The target is a phage tail assembly protein from Candidatus Hamiltonella defensa, possibly a single domain of it.

Target sequence: MKSIALSKPIKVHNETISVLDIQEPTFDQVEKFGIPFSYSERGDMRLDTRSALAYLPELAGIPRSSAQQLALHDVFVASMTLVGFF

Starting nanobody binder, numbered sequentially along the chain: QVQLVESGGGLVQPGGSLRLSCAASGSFNLVYLMGWYRQAPGEQRESVASMNILGDAKYADSVKGRFTISRDNAKNTVALQMNSLKPEDTAVYYCHADALTGVILRRYWGQGTQVTVSS

Every structure and binding outcome here is computed, and none is measured in an assay.

Does L100F/I104W/L105D bring stronger predicted binding than the starting design? In the binder's CDR3 loop, Leu100 touches target Phe76 and Met80, Ile104 touches target Asp44 and Arg46, and Leu105 rests on target Met45 and Met80, with a backbone hydrogen bond to Met45.

Prediction: No, binding weakens sharply. No reliable pose emerges. A charge between methionines is a plausible culprit, though the substitutions cannot be separated.

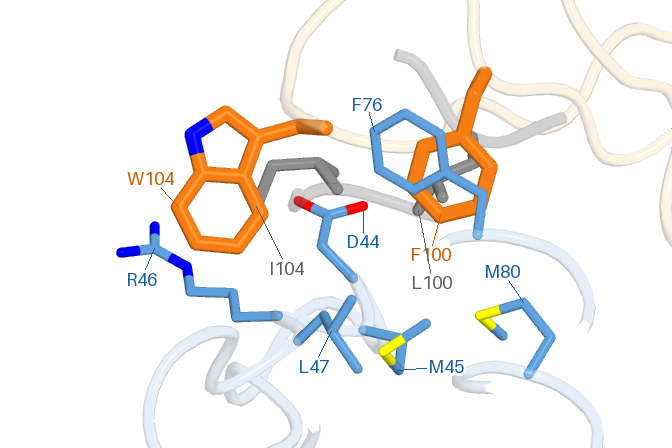
L100F and I104W near target Arg46, Phe76 and Met80, with old side chains gray, new ones orange and target residues blue. These views use one predicted model apiece and draw its polar contacts as dashes; the text goes by what most predictions agree on, which may be fewer bonds.

If the binder carried L30F/T101Q, would modelled binding get stronger? Leu30, in CDR1, lies against target Phe76 and Val77; CDR3's Thr101 has no lasting contact.

Prediction: No, it would weaken. Phe30 also reaches target Met80 and Gln101 stays free, but binder Asn29 loses target Phe76 and binder Leu100 loses Met80. The ring may displace its neighbors.

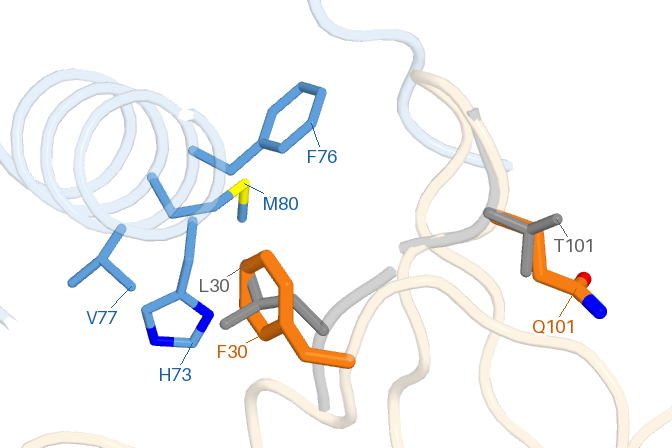
L30F and T101Q with target Phe76, Val77 and Met80.

Up, down or flat: where does L54M/V103L/L105R take predicted binding? Leu54, in CDR2, only grazes the target. Val103 touches target Arg46 and Leu47, bonding to the latter's backbone, and Leu105 sits on the target's methionines.

Prediction: Far down. The complex is unresolved, perhaps because position 105 again brings charge to a nonpolar patch.

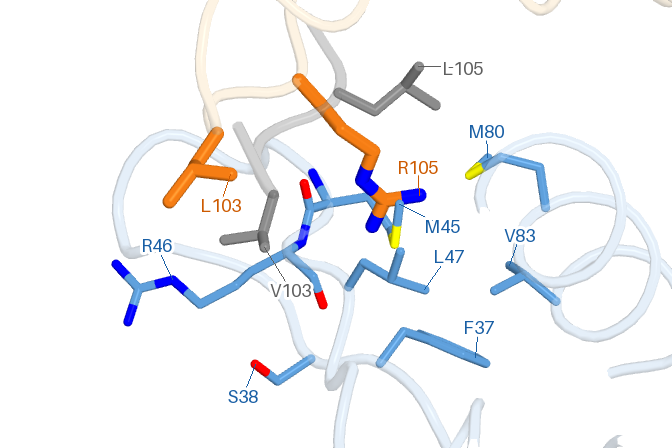
L105R and V103L, overlaid on the earlier pose, near target Met45, Leu47 and Met80.

Is D56E a gain or a loss for modelled binding? Asp56, in CDR2, forms a salt bridge with target Lys2.

Prediction: Seemingly a gain, and this candidate becomes the incumbent. Glu56 keeps the bridge and now nestles against Lys2, as does binder Leu54. The extra methylene probably lets it lie along the lysine while pairing charges.

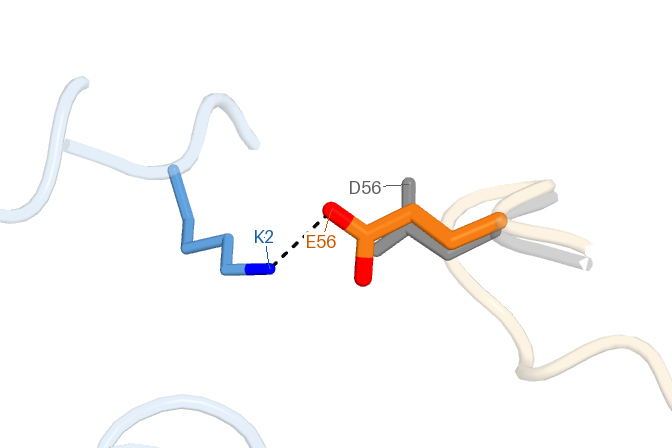
D56E beside target Lys2.

Does V103G give better predicted affinity than the incumbent? Val103 provides packing against target Arg46 and Leu47, plus its backbone bond.

Prediction: No, much poorer affinity. Gly103 merely brushes the target strand, the bond disappears, and binder Glu56 loses its packing against target Lys2. Glycine's flexibility probably loosens the backbone pairing.

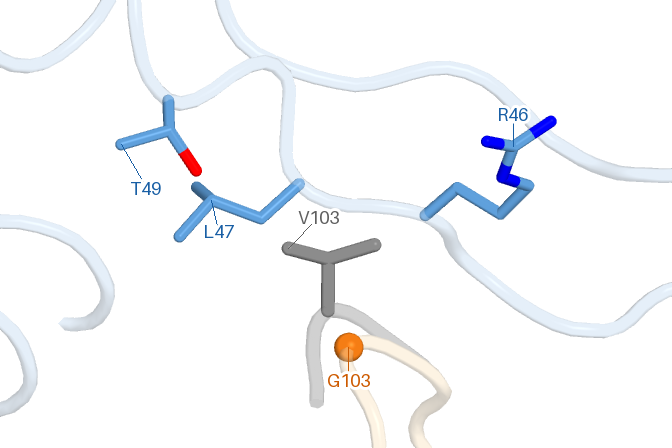
V103G near target Arg46, Leu47 and Thr49.

Does N29Y/I104L strengthen modelled binding? CDR1's Asn29 touches target Phe76, and Ile104 spans target Asp44 and Arg46.

Prediction: No, binding weakens greatly. Tyr29 keeps Phe76, but Leu104 retains only Arg46, and binder Val103 loses its packing on target Leu47. Reduced coverage of the strand may contribute.

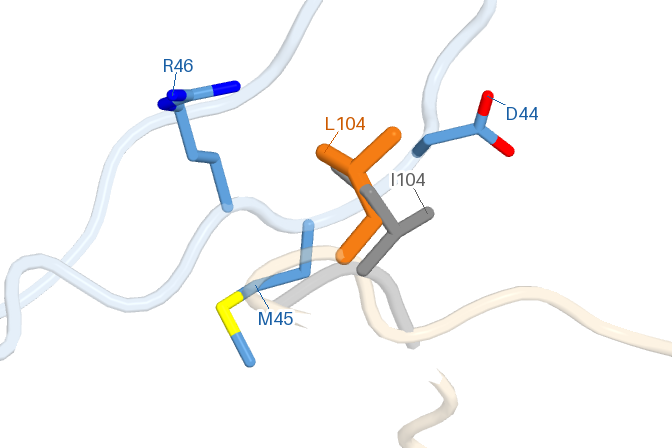
I104L beside target Asp44, Met45 and Arg46.

With L54D/E56W, would predicted binding get stronger? Binder Leu54 and Glu56 both lean on target Lys2, with Glu56 supplying the salt bridge.

Prediction: No, it would weaken severely. The binder finds no dependable position. Tryptophan cannot pair charges, and an aspartate at 54 apparently does not compensate.

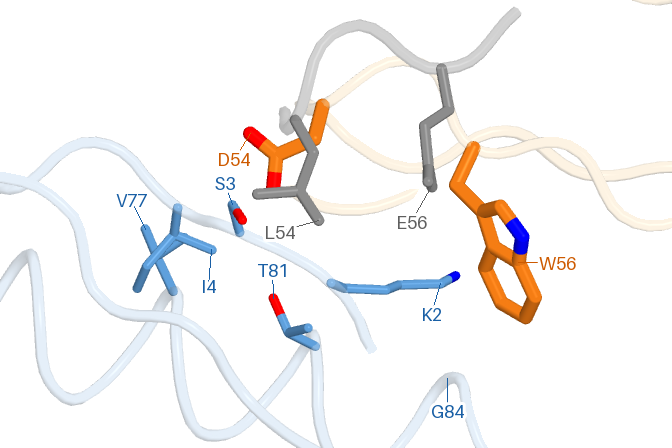
L54D and E56W near target Lys2, Val77 and Thr81.

Does I104G/L105V/R106Y send modelled binding up, down or nowhere? Binder Ile104 and Leu105 cover the target strand from Asp44 to Arg46. CDR3's Arg106 forms a salt bridge with target Asp44, close to the like-charged target Arg42.

Prediction: Steeply down. The pose is uncertain; shrinking two packing residues while removing a bridge likely leaves too little grip.

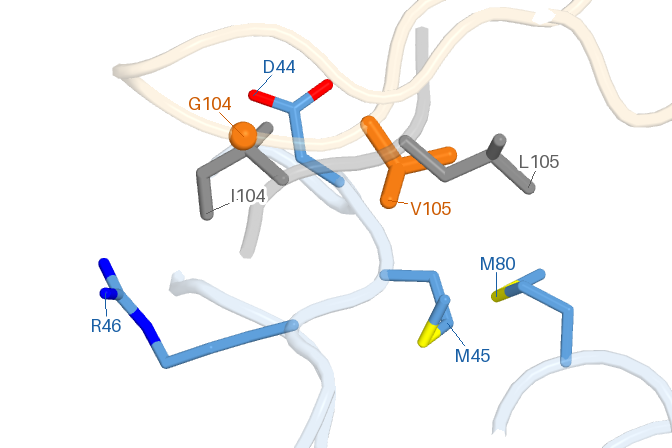
L105V and I104G, overlaid on the earlier pose, near target Asp44, Met45 and Arg46.

Would you call Y32R/G102L/I104W a predicted gain or loss? CDR1's Tyr32 rests on target Met80, CDR3's Gly102 skims target Phe76, and Ile104 touches target Asp44 and Arg46.

Prediction: Seemingly a heavy loss. No trustworthy complex forms. Charge beside Met80 or bulk in place of glycine could each be responsible.

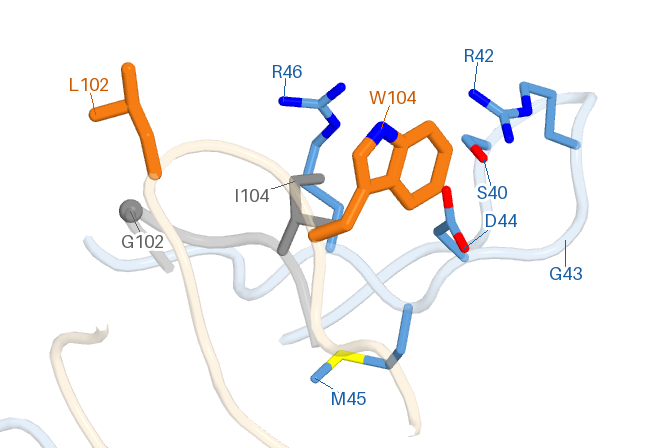
I104W and G102L, overlaid on the earlier pose, near target Ser40, Asp44 and Arg46.

Does L30I/I53A/L105R improve on the incumbent's computed affinity? Binder Leu30 and CDR2's Ile53 share target Val77, while Leu105 contacts target Met45 and Met80.

Prediction: No, far poorer affinity. The binding arrangement is unclear. Arg105 is again suspect, and alanine may leave Val77 poorly covered.

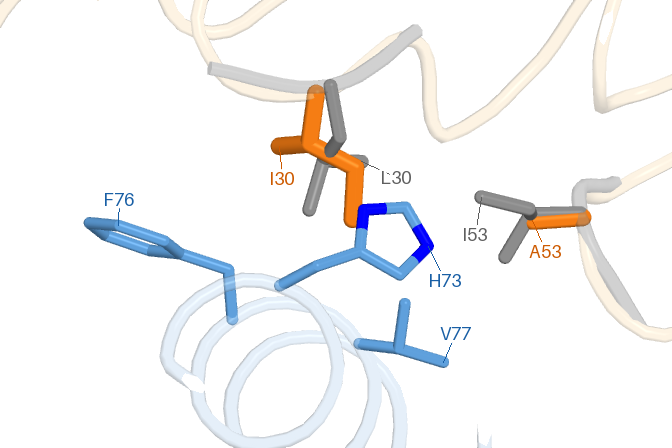
L30I and I53A, overlaid on the earlier pose, near target Phe76 and Val77.

Does L30F/L33A/E56D bring stronger predicted binding? Leu30 touches target Phe76 and Val77, CDR1's Leu33 has no persistent partner, and Glu56 holds target Lys2.

Prediction: No, binding weakens considerably. Phe30 keeps only Phe76, and Ala33 makes no steady contact. Asp56 retains the bridge, but packing against Lys2 vanishes, and binder Leu100 and Leu105 both lose target Met80. Undoing D56E probably compounds a poor fit at 30.

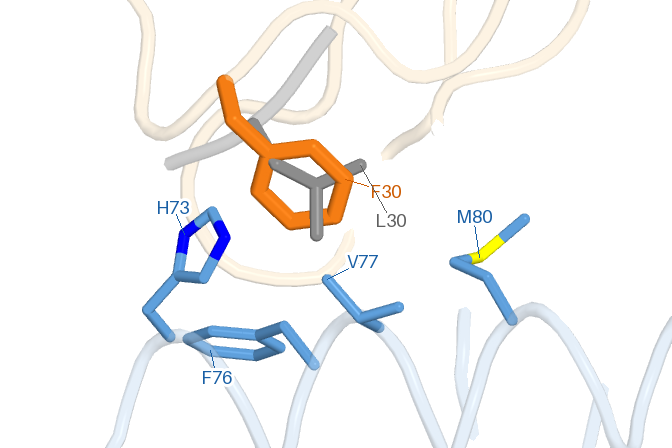
L30F with target Phe76, Val77 and Met80.

If the binder carried I53L/R106A, would modelled binding strengthen? Ile53 meets target Val77, and Arg106 pairs with target Asp44.

Prediction: No, it would weaken markedly. With no settled pose, blame is uncertain, but alanine offers Asp44 neither charge nor much surface.

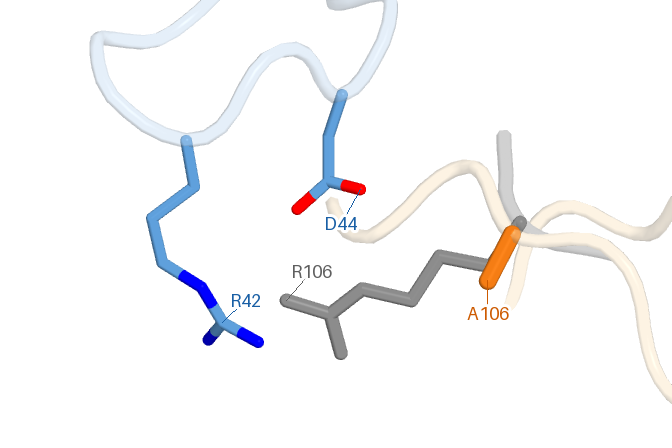
R106A, overlaid on the earlier pose, near target Arg42 and Asp44.

Up, down or flat: what does E56Q/G102I do to predicted binding? Glu56 bridges to target Lys2, and Gly102 lightly touches target Phe76.

Prediction: Far down. The binder cannot be placed reliably. Glutamine keeps the length but loses the charge, and isoleucine may strain a loop suited to glycine.

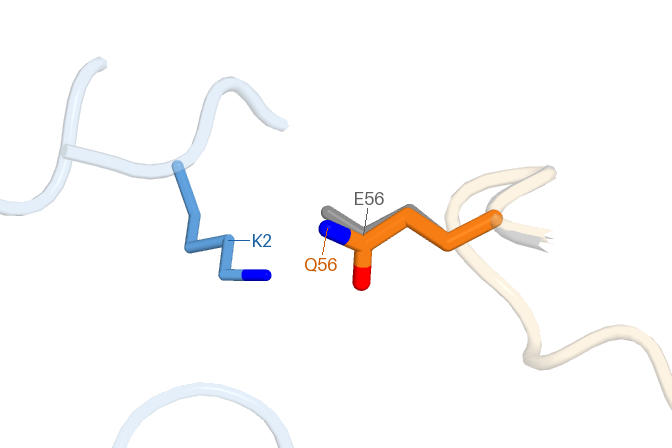
E56Q, overlaid on the earlier pose, beside target Lys2.

Is R106Y alone a modelled gain or loss? Arg106 lies between attraction to target Asp44 and repulsion from target Arg42.

Prediction: Seemingly a large loss. No convincing pose remains, suggesting that in this incumbent the salt bridge outweighs the repulsion.

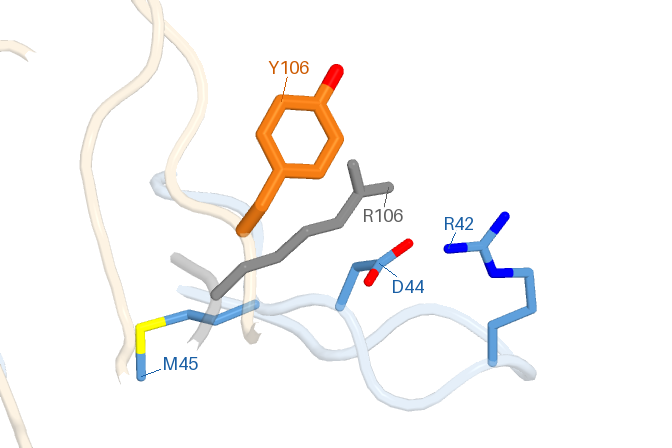
R106Y near target Arg42, Asp44 and Met45.

Does I53V/I104W give better predicted affinity than the incumbent? Ile53 contacts target Val77, and Ile104 contacts target Asp44 and Arg46.

Prediction: Yes, better affinity, making this the new incumbent. Val53 keeps Val77, while Trp104 spreads across target Ser40, Asp44, Met45 and Arg46. Binder Leu30 gains target Met80, and binder Leu100 takes over packing against target Leu47 from Val103. The broad indole plausibly helps, although Val53 may share the credit. Earlier candidates with Trp104 probably suffered from their other substitutions.

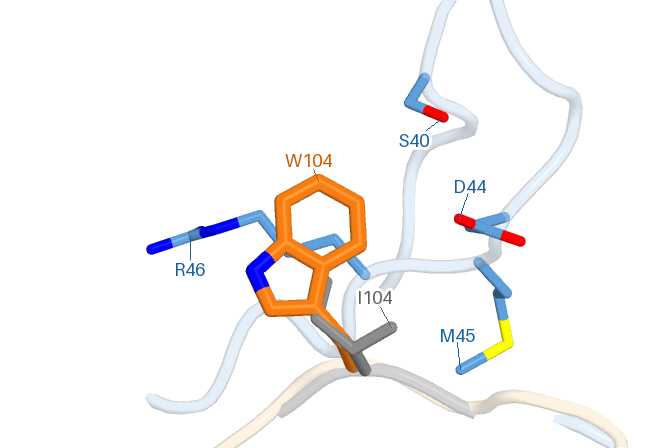
I104W with target Ser40, Asp44, Met45 and Arg46.

Does V103I tighten modelled binding? Val103 now touches target Arg46 and keeps its backbone bond to target Leu47.

Prediction: No; binding roughly matches the incumbent, which stays. Ile103 makes the same contacts, so the added carbon apparently contributes little.

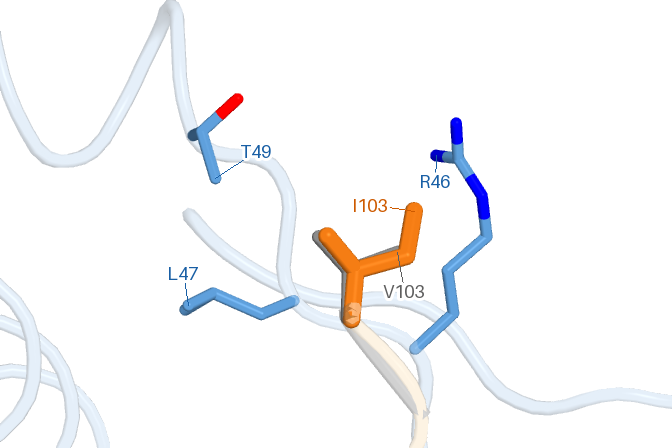
V103I near target Arg46, Leu47 and Thr49.

With L30Y, would predicted binding get stronger? Leu30 now fits against target Phe76, Val77 and Met80.

Prediction: No, it would weaken drastically. The pose becomes unreliable. As the Phe30 candidates also suggest, an aromatic ring may fit this helix face badly.

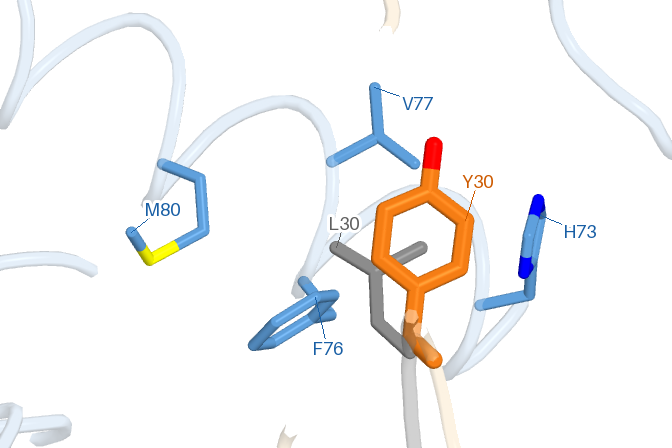
L30Y near target Phe76, Val77 and Met80.

Up, down or flat: where does Y32W/T101Q/R106Y move modelled binding? Tyr32 touches target Met80, Thr101 has no stable contact, and Arg106 both presses against target Asp44 and pairs with its charge.

Prediction: Up, and this candidate takes over. Trp32 stays on Met80, Gln101 remains unengaged, and Tyr106 lies against Asp44 without a salt bridge; binder Leu30 loses Met80. These contacts do not explain the gain. R106Y fares badly alone in the earlier incumbent, so its effect seems to depend on context, perhaps Trp104 or Trp32.

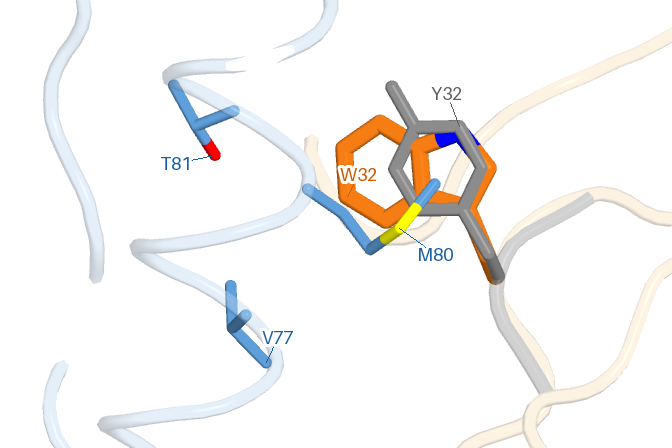
Y32W near target Val77, Met80 and Thr81.

Is V103T a predicted gain or loss? Val103 still rests on target Arg46 and bonds to the backbone of target Leu47.

Prediction: Seemingly neither; a wash, so the incumbent stays. Thr103 keeps the bond and shifts its packing to Leu47. Valine, isoleucine and threonine all branch at the beta carbon, which may support the extended backbone.

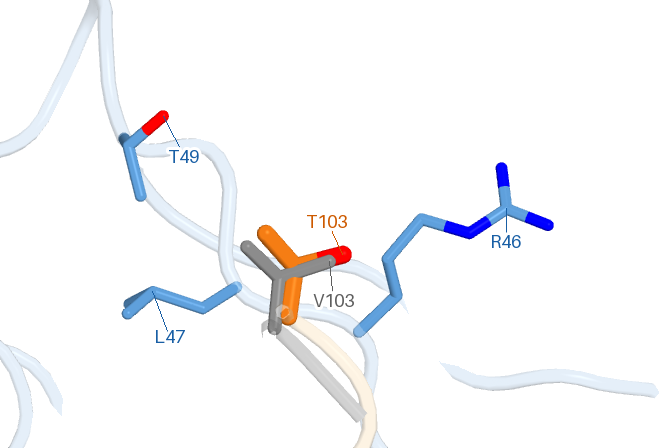
V103T near target Arg46, Leu47 and Thr49.

The best design carries Y32W/I53V/D56E/T101Q/I104W/R106Y. It is predicted to bind far better than the start, with a confidently modelled interface.

Final sequence: QVQLVESGGGLVQPGGSLRLSCAASGSFNLVWLMGWYRQAPGEQRESVASMNVLGEAKYADSVKGRFTISRDNAKNTVALQMNSLKPEDTAVYYCHADALQGVWLYRYWGQGTQVTVSS

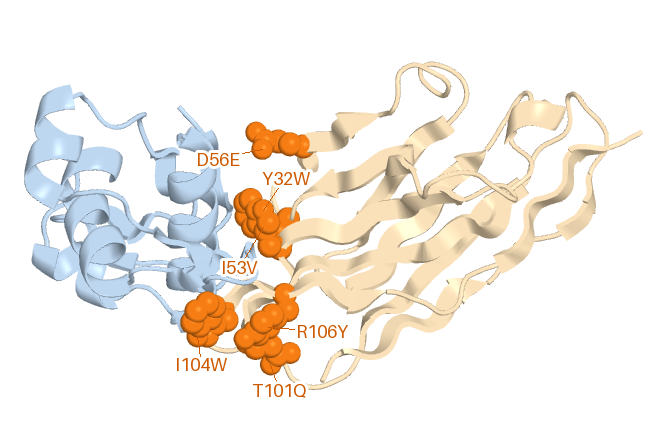
The final complex, target pale blue and binder pale orange, with side chains that differ from the start as orange spheres.

What, then, does this target want? Along its strand from Asp44 to Leu47, the predictions favor backbone pairing through binder positions 103 and 105: a beta-branched residue at 103, leucine at 105, and a broad tryptophan between them. Tyrosine at 106 suits only the later setting, and the earlier one favors arginine.

On the target helix bearing Phe76, Val77, Met80 and Thr81, they favor mostly nonpolar cover: leucines at binder positions 30, 54 and 100, an aromatic at 32 and valine at 53, with Asn29 alongside. Target Lys2 is best met by glutamate at binder position 56.

The clearest things to avoid are glycine at 103 and tyrosine at 30. Phenylalanine at 30, charge at 32 or 105, bulk at 102 and a neutral residue at 56 also look unfavorable, though that evidence comes only from combined substitutions.